Side-chain replacements in a nanobody modelled against tellurite resistance protein TerB

The target, TerB from Sphingobacteriaceae (possibly one domain of the protein), has the sequence: MIRKDFIEAEIQKLAQVLAKILGLKNDGNVDEGIDTAFEALSESFGLSREDLEQTSVEDFQSHLASKAYSPEKLNLMAQLMFETVYPFQEVAETFLILHKTAAVINLLETEHRQQSFENLARQEQINSFLNNRQYE

The starting nanobody has the sequence: QVQLVESGGGLVQAGGSLRLSCAASGSISSANRTGWYRQAPGKQRELVATIFKSGGTLYADSVKGRFTISRDNAKNTVYLQMNSLKPEDTAVYYCRHTYFERYVFIDYWGQGTQVTVSS

This is the structural model for those sequences.
């Protein structure tokens, strides 16, 4: 059983990593930011780049159900996953990761009652990108 | 395909109240959330209020304490009670339902209803 103080320290570490990623991207170091996001997902969640880019959304959802992540950690996972593909490109890996990101946000809204303007804004960006493909 | 019909808009004096309704052709109990948005002339559409499937709500700062969003799943209808209306609330108000299906969020929008608040 992970103690509460270890969970809080891990959340703080991940938040600092996310701030670094956003700073790198704001400074024009987009590829470095993306690599850092993948590294954080691997180190803190055991999610390799291959897992994120190639496994089905169904398998990913089963993984989430098996892990019982805290709402705070799930929220950081969604943010990190978003940053692995932002700015968005029209390639299969981007679509797959975005569907997985949407599934994490849905879990937060429906099962964890996590409701935030930040996640609404993130959903808007994801939805706009995915729905543009649907209209064609 | 879900169709949304807004009603309840109109002309009202400042300080007055209106209740907007958004009736859906399909069940709203499965929607992740329903939001009210508004667009004033020359401005971008902005979120006013959202109610989530769980019952949680979010409000824009400009309407907190004056507007209340609610839903009636049996009637497939979401409401926006607007009290203490100001001229700045004048806009076309749009209803938006968001569903999560097959790992994607899907939005449906209403046609909009005009709210005009006279000073």
């Amino acid at each position: 059983m992970i103690r509460k103080d270890f969970i809080e320290a891990e959340i703080q570490k991940l938040a600092q990593v996310l701030a670094k990623i956003l700073g790198l991207k704001n400074d024009g170091n987009v590829d470095e930011g993306i690599d850092t996001a993948f590294e954080a997902l691997s180190e803190s969640f055991g999610l390799s780049r291959e897992d994120l880019e190639q496994t089905s959304v169904e398998d990913f959802q089963s993984h989430l159900a098996s892990k019982a992540y805290s709402p705070e950690k799930l929220n950081l996972m969604a943010q990190l996953m978003f940053e692995t593909v932002y700015p968005f490109q029209e390639v299969a890996e981007t679509f797959l990761i975005l569907h997985k990101t949407a599934a994490v946000i849905n879990l937060l809204e429906t099962e964890h009652r996590q409701q935030s303007f930040e996640n609404l804004a993130r959903q808007e960006q994801i939805n706009s990108f995915l729905n543009n493909r649907q209209y064609e | 395909q879900v169709q949304l019909v807004e009603s309840g808009g109109g002309l009202v004096q400042a300080g007055g109240s209106l209740r907007l309704s958004c009736a859906a052709s399909g069940s709203i109990s499965s929607a992740n959330r329903t939001g009210w948005y508004r667009q004033a002339p020359g401005k971008q559409r902005e979120l006013v209020a959202t109610i989530f499937k769980s019952g949680g709500t979010l409000y824009a700062d400009s309407v907190k304490g004056r507007f209340t969003i609610s839903r009636d799943n049996a009637k497939n209808t979401v409401y926006l009670q607007m009290n203490s209306l100001k001229p700045e609330d004048t806009a076309v108000y749009y209803c938006r339902h968001t569903y999560f299906e097959r790992y994607v969020f899907i939005d449906y929008w209403g046609q909009g209803t005009q709210v005009t608040v006279s000073s």

Both chains are numbered sequentially, without an antibody numbering scheme. All structures and binding outcomes here are computed predictions, and none is an experimental measurement. The site on TerB comprises helical residues V57, E58, Q61, H99 to T110 and F117 to L130, together with the loop from R113 to S116. The nanobody's CDR2 lies along that loop, CDR1 reaches target N106, E109, L120 and Q123, and CDR3 spreads over the helices. Replacements always refer to the nanobody, and each variant is built on and compared with the current lead, initially the starting design.

The first variant is S54T/G56N in CDR2. S54 rests against target R113 and hydrogen-bonds to it and to Q115, while G56 only grazes these two residues. Computed binding goes up, and both replacements are kept. T54 retains the backbone hydrogen bond to R113 and now contacts T110, whereas N56 makes little contact. Threonine's extra methyl group may improve the fit, but the two effects cannot be separated.

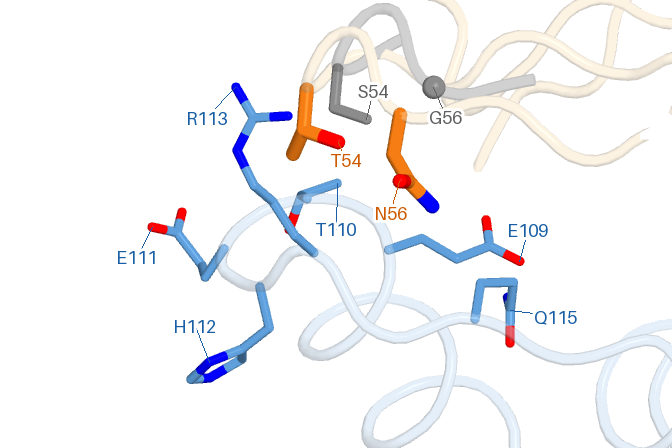
S54T/G56N near target T110, R113 and Q115, with old side chains in gray, new ones in orange and target residues in blue. Dashes in these pictures mark polar contacts in a single prediction; a bond that most other predictions lack is treated as absent in the text.

L58T/Y59I alters two neighbors further along CDR2. The nanobody's L58 lies against target Q115, S116 and F117, and Y59 only brushes F117. The modelled interface deteriorates sharply. Neither new residue holds a steady contact, and hydrogen bonds from N32 to target E109 and from T54 to target R113 disappear, despite some new CDR3 contacts. The likelier cause is that short, polar threonine cannot cover the surface leucine did, although Y59I may contribute.

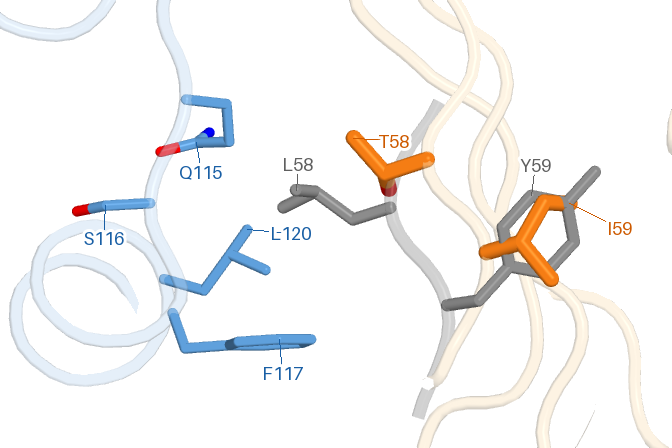
L58T/Y59I beside target Q115, S116, F117 and L120.

F52L replaces a CDR2 ring that sits against target E109 and Q115. This variant is a much better predicted binder and becomes the current lead. L52 keeps both contacts and adds R113 and Q114, while the nanobody's N56 gains hydrogen bonds to target R113 and Q115. A smaller, branched hydrophobic side chain appears to nestle into the target loop and let the neighboring polar groups pair up.

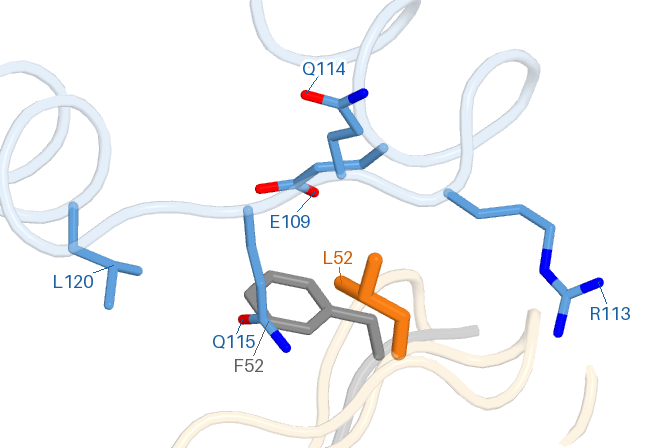
F52L with target E109, R113, Q114, Q115 and L120.

In CDR3, F100Q exchanges a phenylalanine that covers target A102, A103 and N106. The replacement is computed to be strongly unfavorable. Q100 hydrogen-bonds to N106 but leaves the alanines, and contacts made by the nanobody's N32, L52 and T54 are also lost. Two alanines offer a shallow nonpolar surface that suits a ring, and a hydrogen bond probably cannot repay uncovering it.

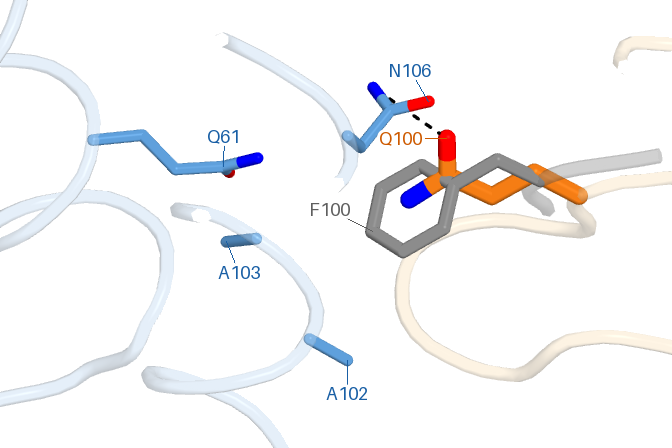
F100Q near target Q61, A102, A103 and N106.

R33H acts on the CDR1 arginine, which forms a salt bridge with target E109, leans on L120 and hydrogen-bonds to Q123. Computed binding goes down. H33 still contacts L120 and hydrogen-bonds to E109, Q115 and Q123, but the salt bridge is gone, as are hydrogen bonds from the nanobody's N56 to the target loop. Histidine is shorter and mostly uncharged, which plausibly makes it a weaker partner for glutamate.

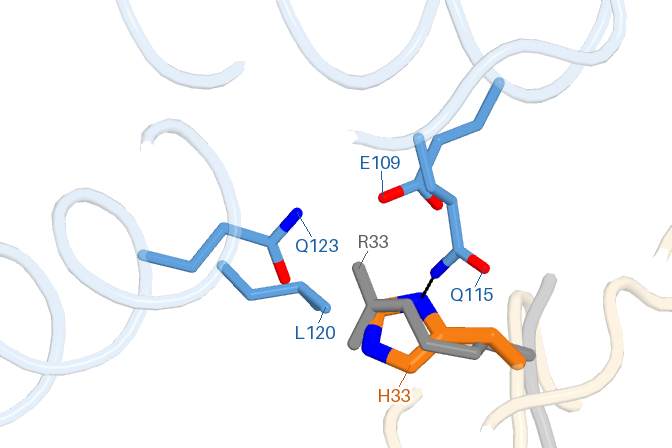
R33H among target E109, Q115, L120 and Q123.

R33H/L52F changes both the arginine paired with target E109 and the leucine touching E109 and R113 to Q115. The pair is far inferior by the score. H33 retains only L120 and Q123, and F52 contacts E109, Q115 and L120 without reaching R113 or Q114. The drop exceeds that for R33H alone, consistent with the earlier preference for leucine at position 52.

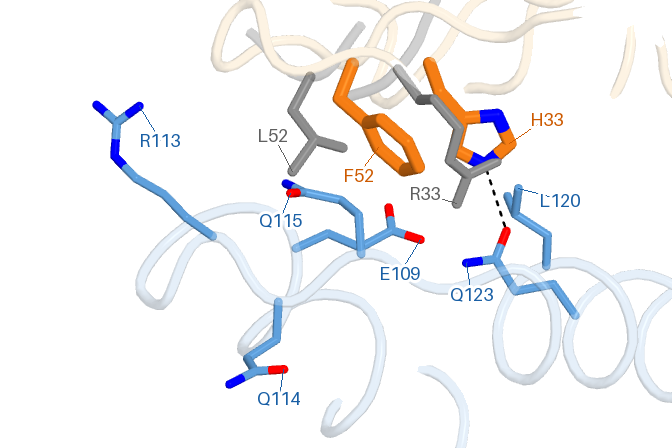
R33H/L52F with target E109, R113, Q114, Q115, L120 and Q123.

R33H/T54N combines the same CDR1 replacement with a change to the threonine lying against target T110 and R113. The result is a much poorer predicted binder. H33 keeps only its hydrogen bond to Q123, N54 touches R113 but not T110, and the nanobody's L52 and N56 lose contacts with the target loop. Asparagine seems to worsen the effect of histidine, though its effect alongside arginine is unknown.

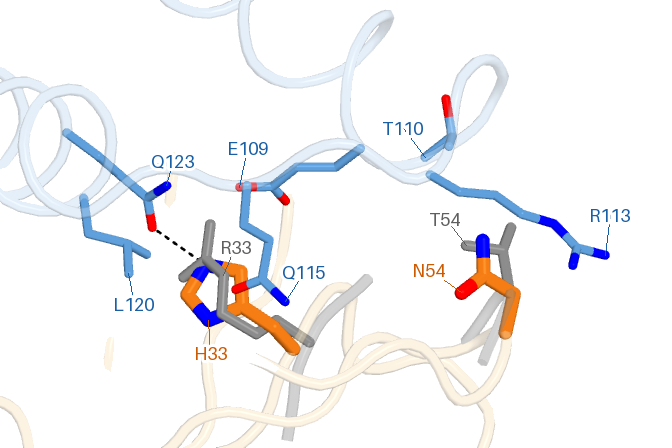
R33H/T54N near target E109, T110, R113, L120 and Q123.

L52S/F105V shrinks two hydrophobic side chains. L52 fits against the target loop, while F105 in CDR3 contacts target A102, I105, N106 and Q123 and makes a backbone hydrogen bond to N127. Computed binding falls steeply. The complex can no longer be modelled with confidence, so no new contacts can be assigned. Removing nonpolar bulk at two separate patches may leave too little to fix the nanobody in place.

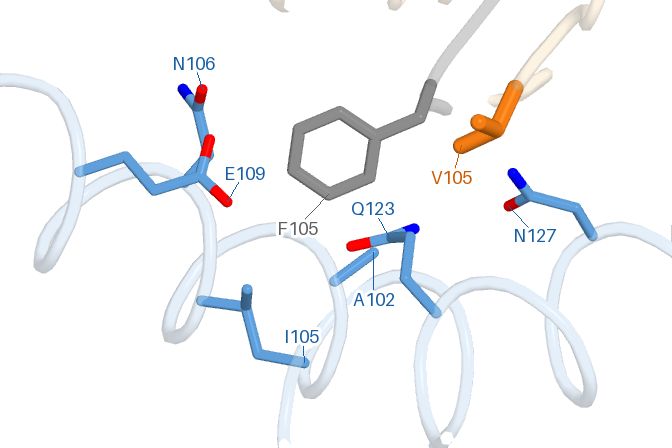
F105V with target A102, I105, N106, E109, Q123 and N127.

I51T/D107S involves two peripheral residues: I51 in CDR2 just brushes target Q115, and D107 in CDR3 only skims Q123 and N127. The modelled interface improves, and both replacements enter the current lead. T51 remains marginal, S107 has no steady contact, and the nanobody's N56 loses its contacts with target R113. These contacts do not explain the gain, and neither replacement can be credited individually.

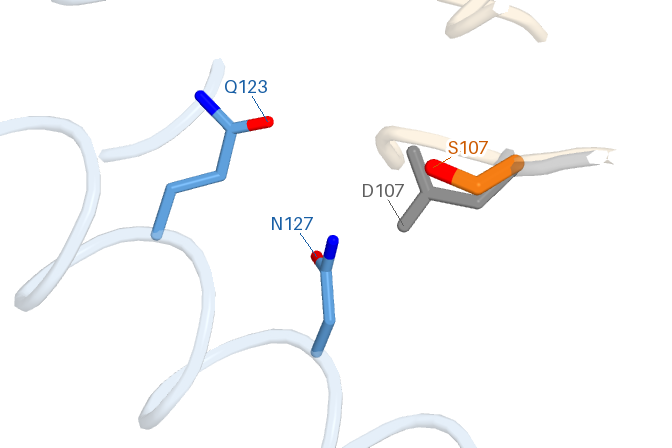
D107S near target Q123 and N127.

T57S/F105I pairs a change at the nanobody's T57, which grazes target Q115, with one at the ring contacting target A102, I105, N106, E109 and Q123. The combination is computed to be highly unfavorable. S57 is as marginal as its predecessor, but the new isoleucine contacts only Q123 and N127, and the nanobody's F100 slips off target A102. Loss of the ring is the likelier cause, although T57S is not excluded.

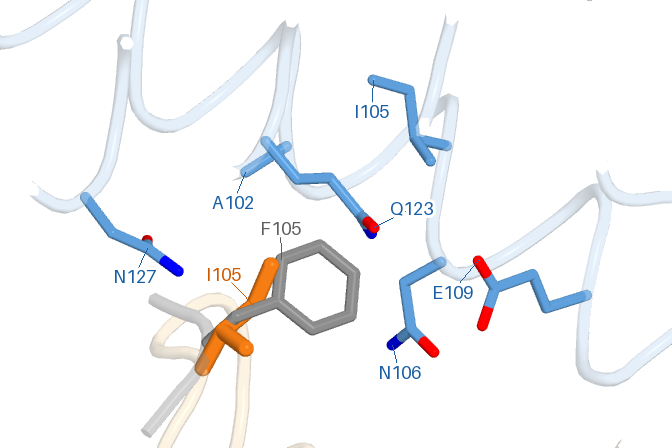
F105I among target A102, I105, N106, E109, Q123 and N127.

F105L changes that same ring, wedged among the target's helical residues, with no accompanying replacement. Computed binding goes down substantially. L105 preserves contact with target I105 and Q123 and the backbone hydrogen bond to N127, but gives up A102, N106 and E109. Hydrophobicity alone is apparently insufficient: the breadth of phenylalanine seems necessary to span this patch, which also fits the valine and isoleucine variants.

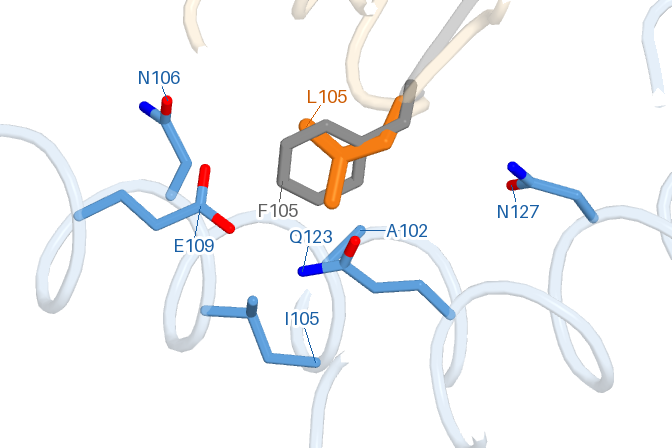
F105L among target A102, I105, N106, E109, Q123 and N127.

L52F returns the starting residue to the position where leucine contacts target E109, R113, Q114 and Q115. This variant is far inferior by the score. F52 holds only E109 and Q115. The nanobody's N56 picks up some loop contacts, but N32 and T54 lose hydrogen bonds to target E109, and T50 loses one to Q115. The ring probably keeps CDR2 from settling closely against the target.

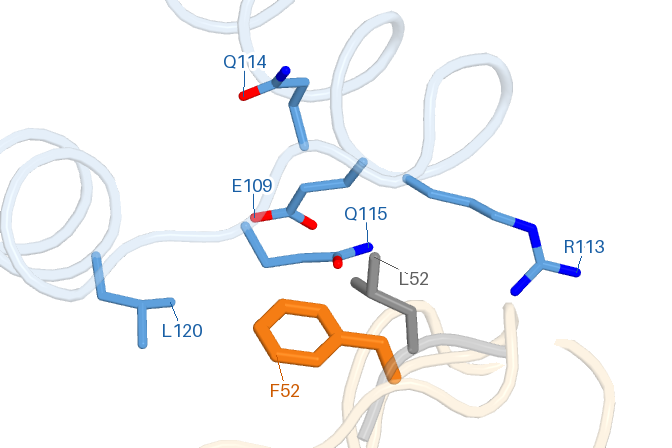
L52F with target E109, R113, Q114, Q115 and L120.

F100Y adds a hydroxyl to the ring lying over target A102, A103 and N106. Computed binding is essentially unchanged, and the current lead stands. Y100 covers the same three residues. Taken with the glutamine result, this suggests that the ring face supplies the useful contact and that a polar tip is tolerated.

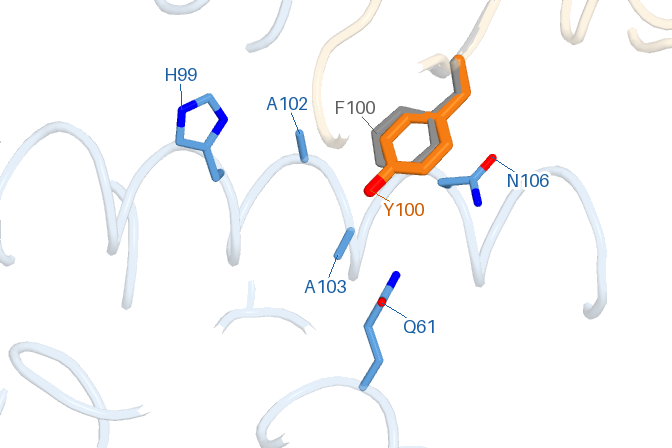
F100Y near target H99, A102, A103 and N106.

R33K/Y59Q replaces the arginine that engages target E109, L120 and Q123, along with the tyrosine at the edge of target F117. The variant is a comparable predicted binder and is not adopted. K33 reproduces the salt bridge, the L120 contact and the hydrogen bond to Q123, while Q59 remains peripheral. In contrast to histidine, lysine preserves both reach and positive charge, which are probably what position 33 needs.

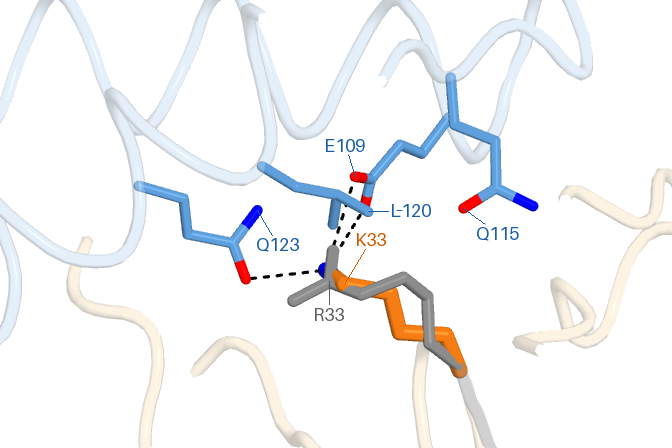
R33K among target E109, Q115, L120 and Q123.

T54Q/Y103F changes one residue in CDR2 and one in CDR3. T54 contacts target T110 and R113 and hydrogen-bonds to the backbone of E109. Y103 lies against target V57, E58, Q61 and H99, with a backbone hydrogen bond to H99. The modelled interface is about as good as before, so the current lead is retained. F103 keeps all of the tyrosine's contacts. Q54 leaves E109 and T110 but engages R113, as does the nanobody's N56, so one set of contacts may compensate for another.

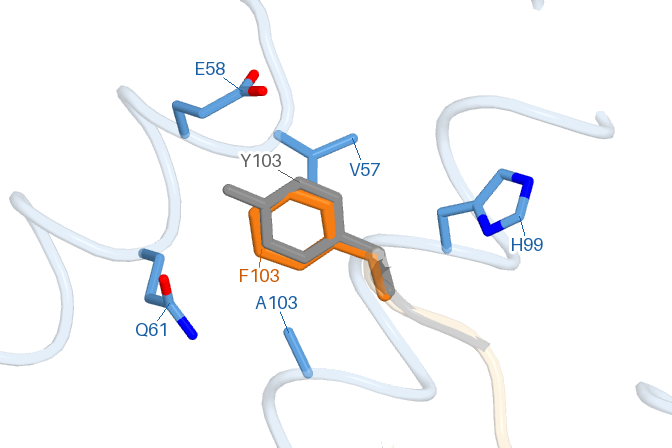
Y103F near target V57, E58, Q61 and H99.

Y103F alone removes the hydroxyl from the ring that meets target V57, E58, Q61 and H99. The replacement is computed to be neutral and is not carried forward. The ring contacts and the backbone hydrogen bond persist, implying that the hydroxyl contributes little. By extension, T54Q is probably close to neutral too.

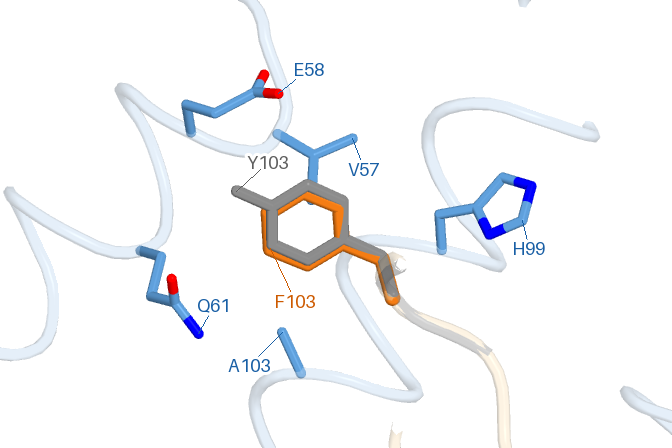
Y103F on its own, with target V57, E58, Q61 and H99.

L52G deletes the side chain that rests against target E109 and R113 to Q115. The modelled interface deteriorates severely. G52 scarcely reaches Q115. The nanobody's R33 and N56 gain contact with that residue, but T50 and T54 lose hydrogen bonds to the target. Glycine presumably leaves a gap and loosens CDR2, so with phenylalanine also disfavored, an intermediate size appears to fit best.

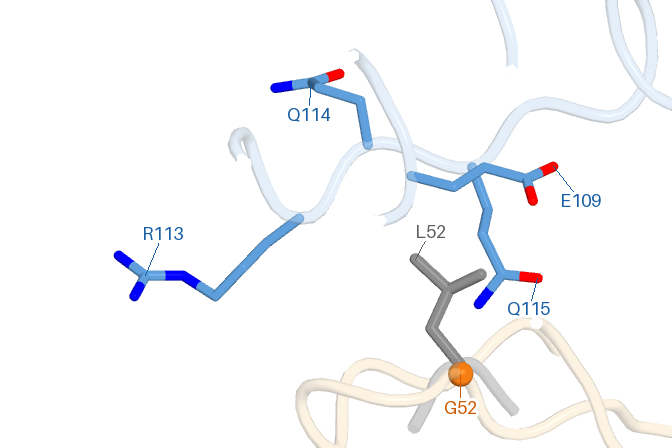
L52G with target E109, R113, Q114 and Q115.

The best design overall carries I51T/F52L/S54T/G56N/D107S and is a much better predicted binder than the starting nanobody, with a confidently modelled interface. Its sequence is: QVQLVESGGGLVQAGGSLRLSCAASGSISSANRTGWYRQAPGKQRELVATTLKTGNTLYADSVKGRFTISRDNAKNTVYLQMNSLKPEDTAVYYCRHTYFERYVFISYWGQGTQVTVSS

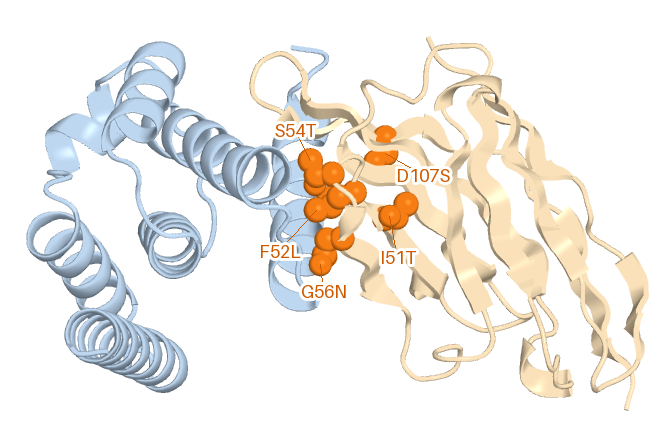
The whole final complex, with the target in pale blue, the nanobody in pale orange and side chains that differ from the start as orange spheres.

Against this TerB site, the predictions favor a nanobody with leucine at position 52, fitted against target E109 and R113 to Q115, and phenylalanine at 105, spanning target A102, I105, N106, E109 and Q123. They also favor an aromatic ring at 100 over the target's two alanines and a long, positively charged side chain at 33 opposite target E109. Leucine at 58 is probably worth keeping against target Q115 to F117, although it is only ever changed as part of a pair. Phenylalanine and tyrosine serve equally at 100 and 103, and 54 appears to accept threonine or glutamine. The gains from S54T/G56N and I51T/D107S are established only as pairs. The nanobody's L47 on target F117 and its R96 salt bridge to target E124 are part of the interface but remain untested. The choices the predictions disfavor are phenylalanine or glycine at 52, a smaller aliphatic side chain at 105, glutamine at 100 and histidine at 33.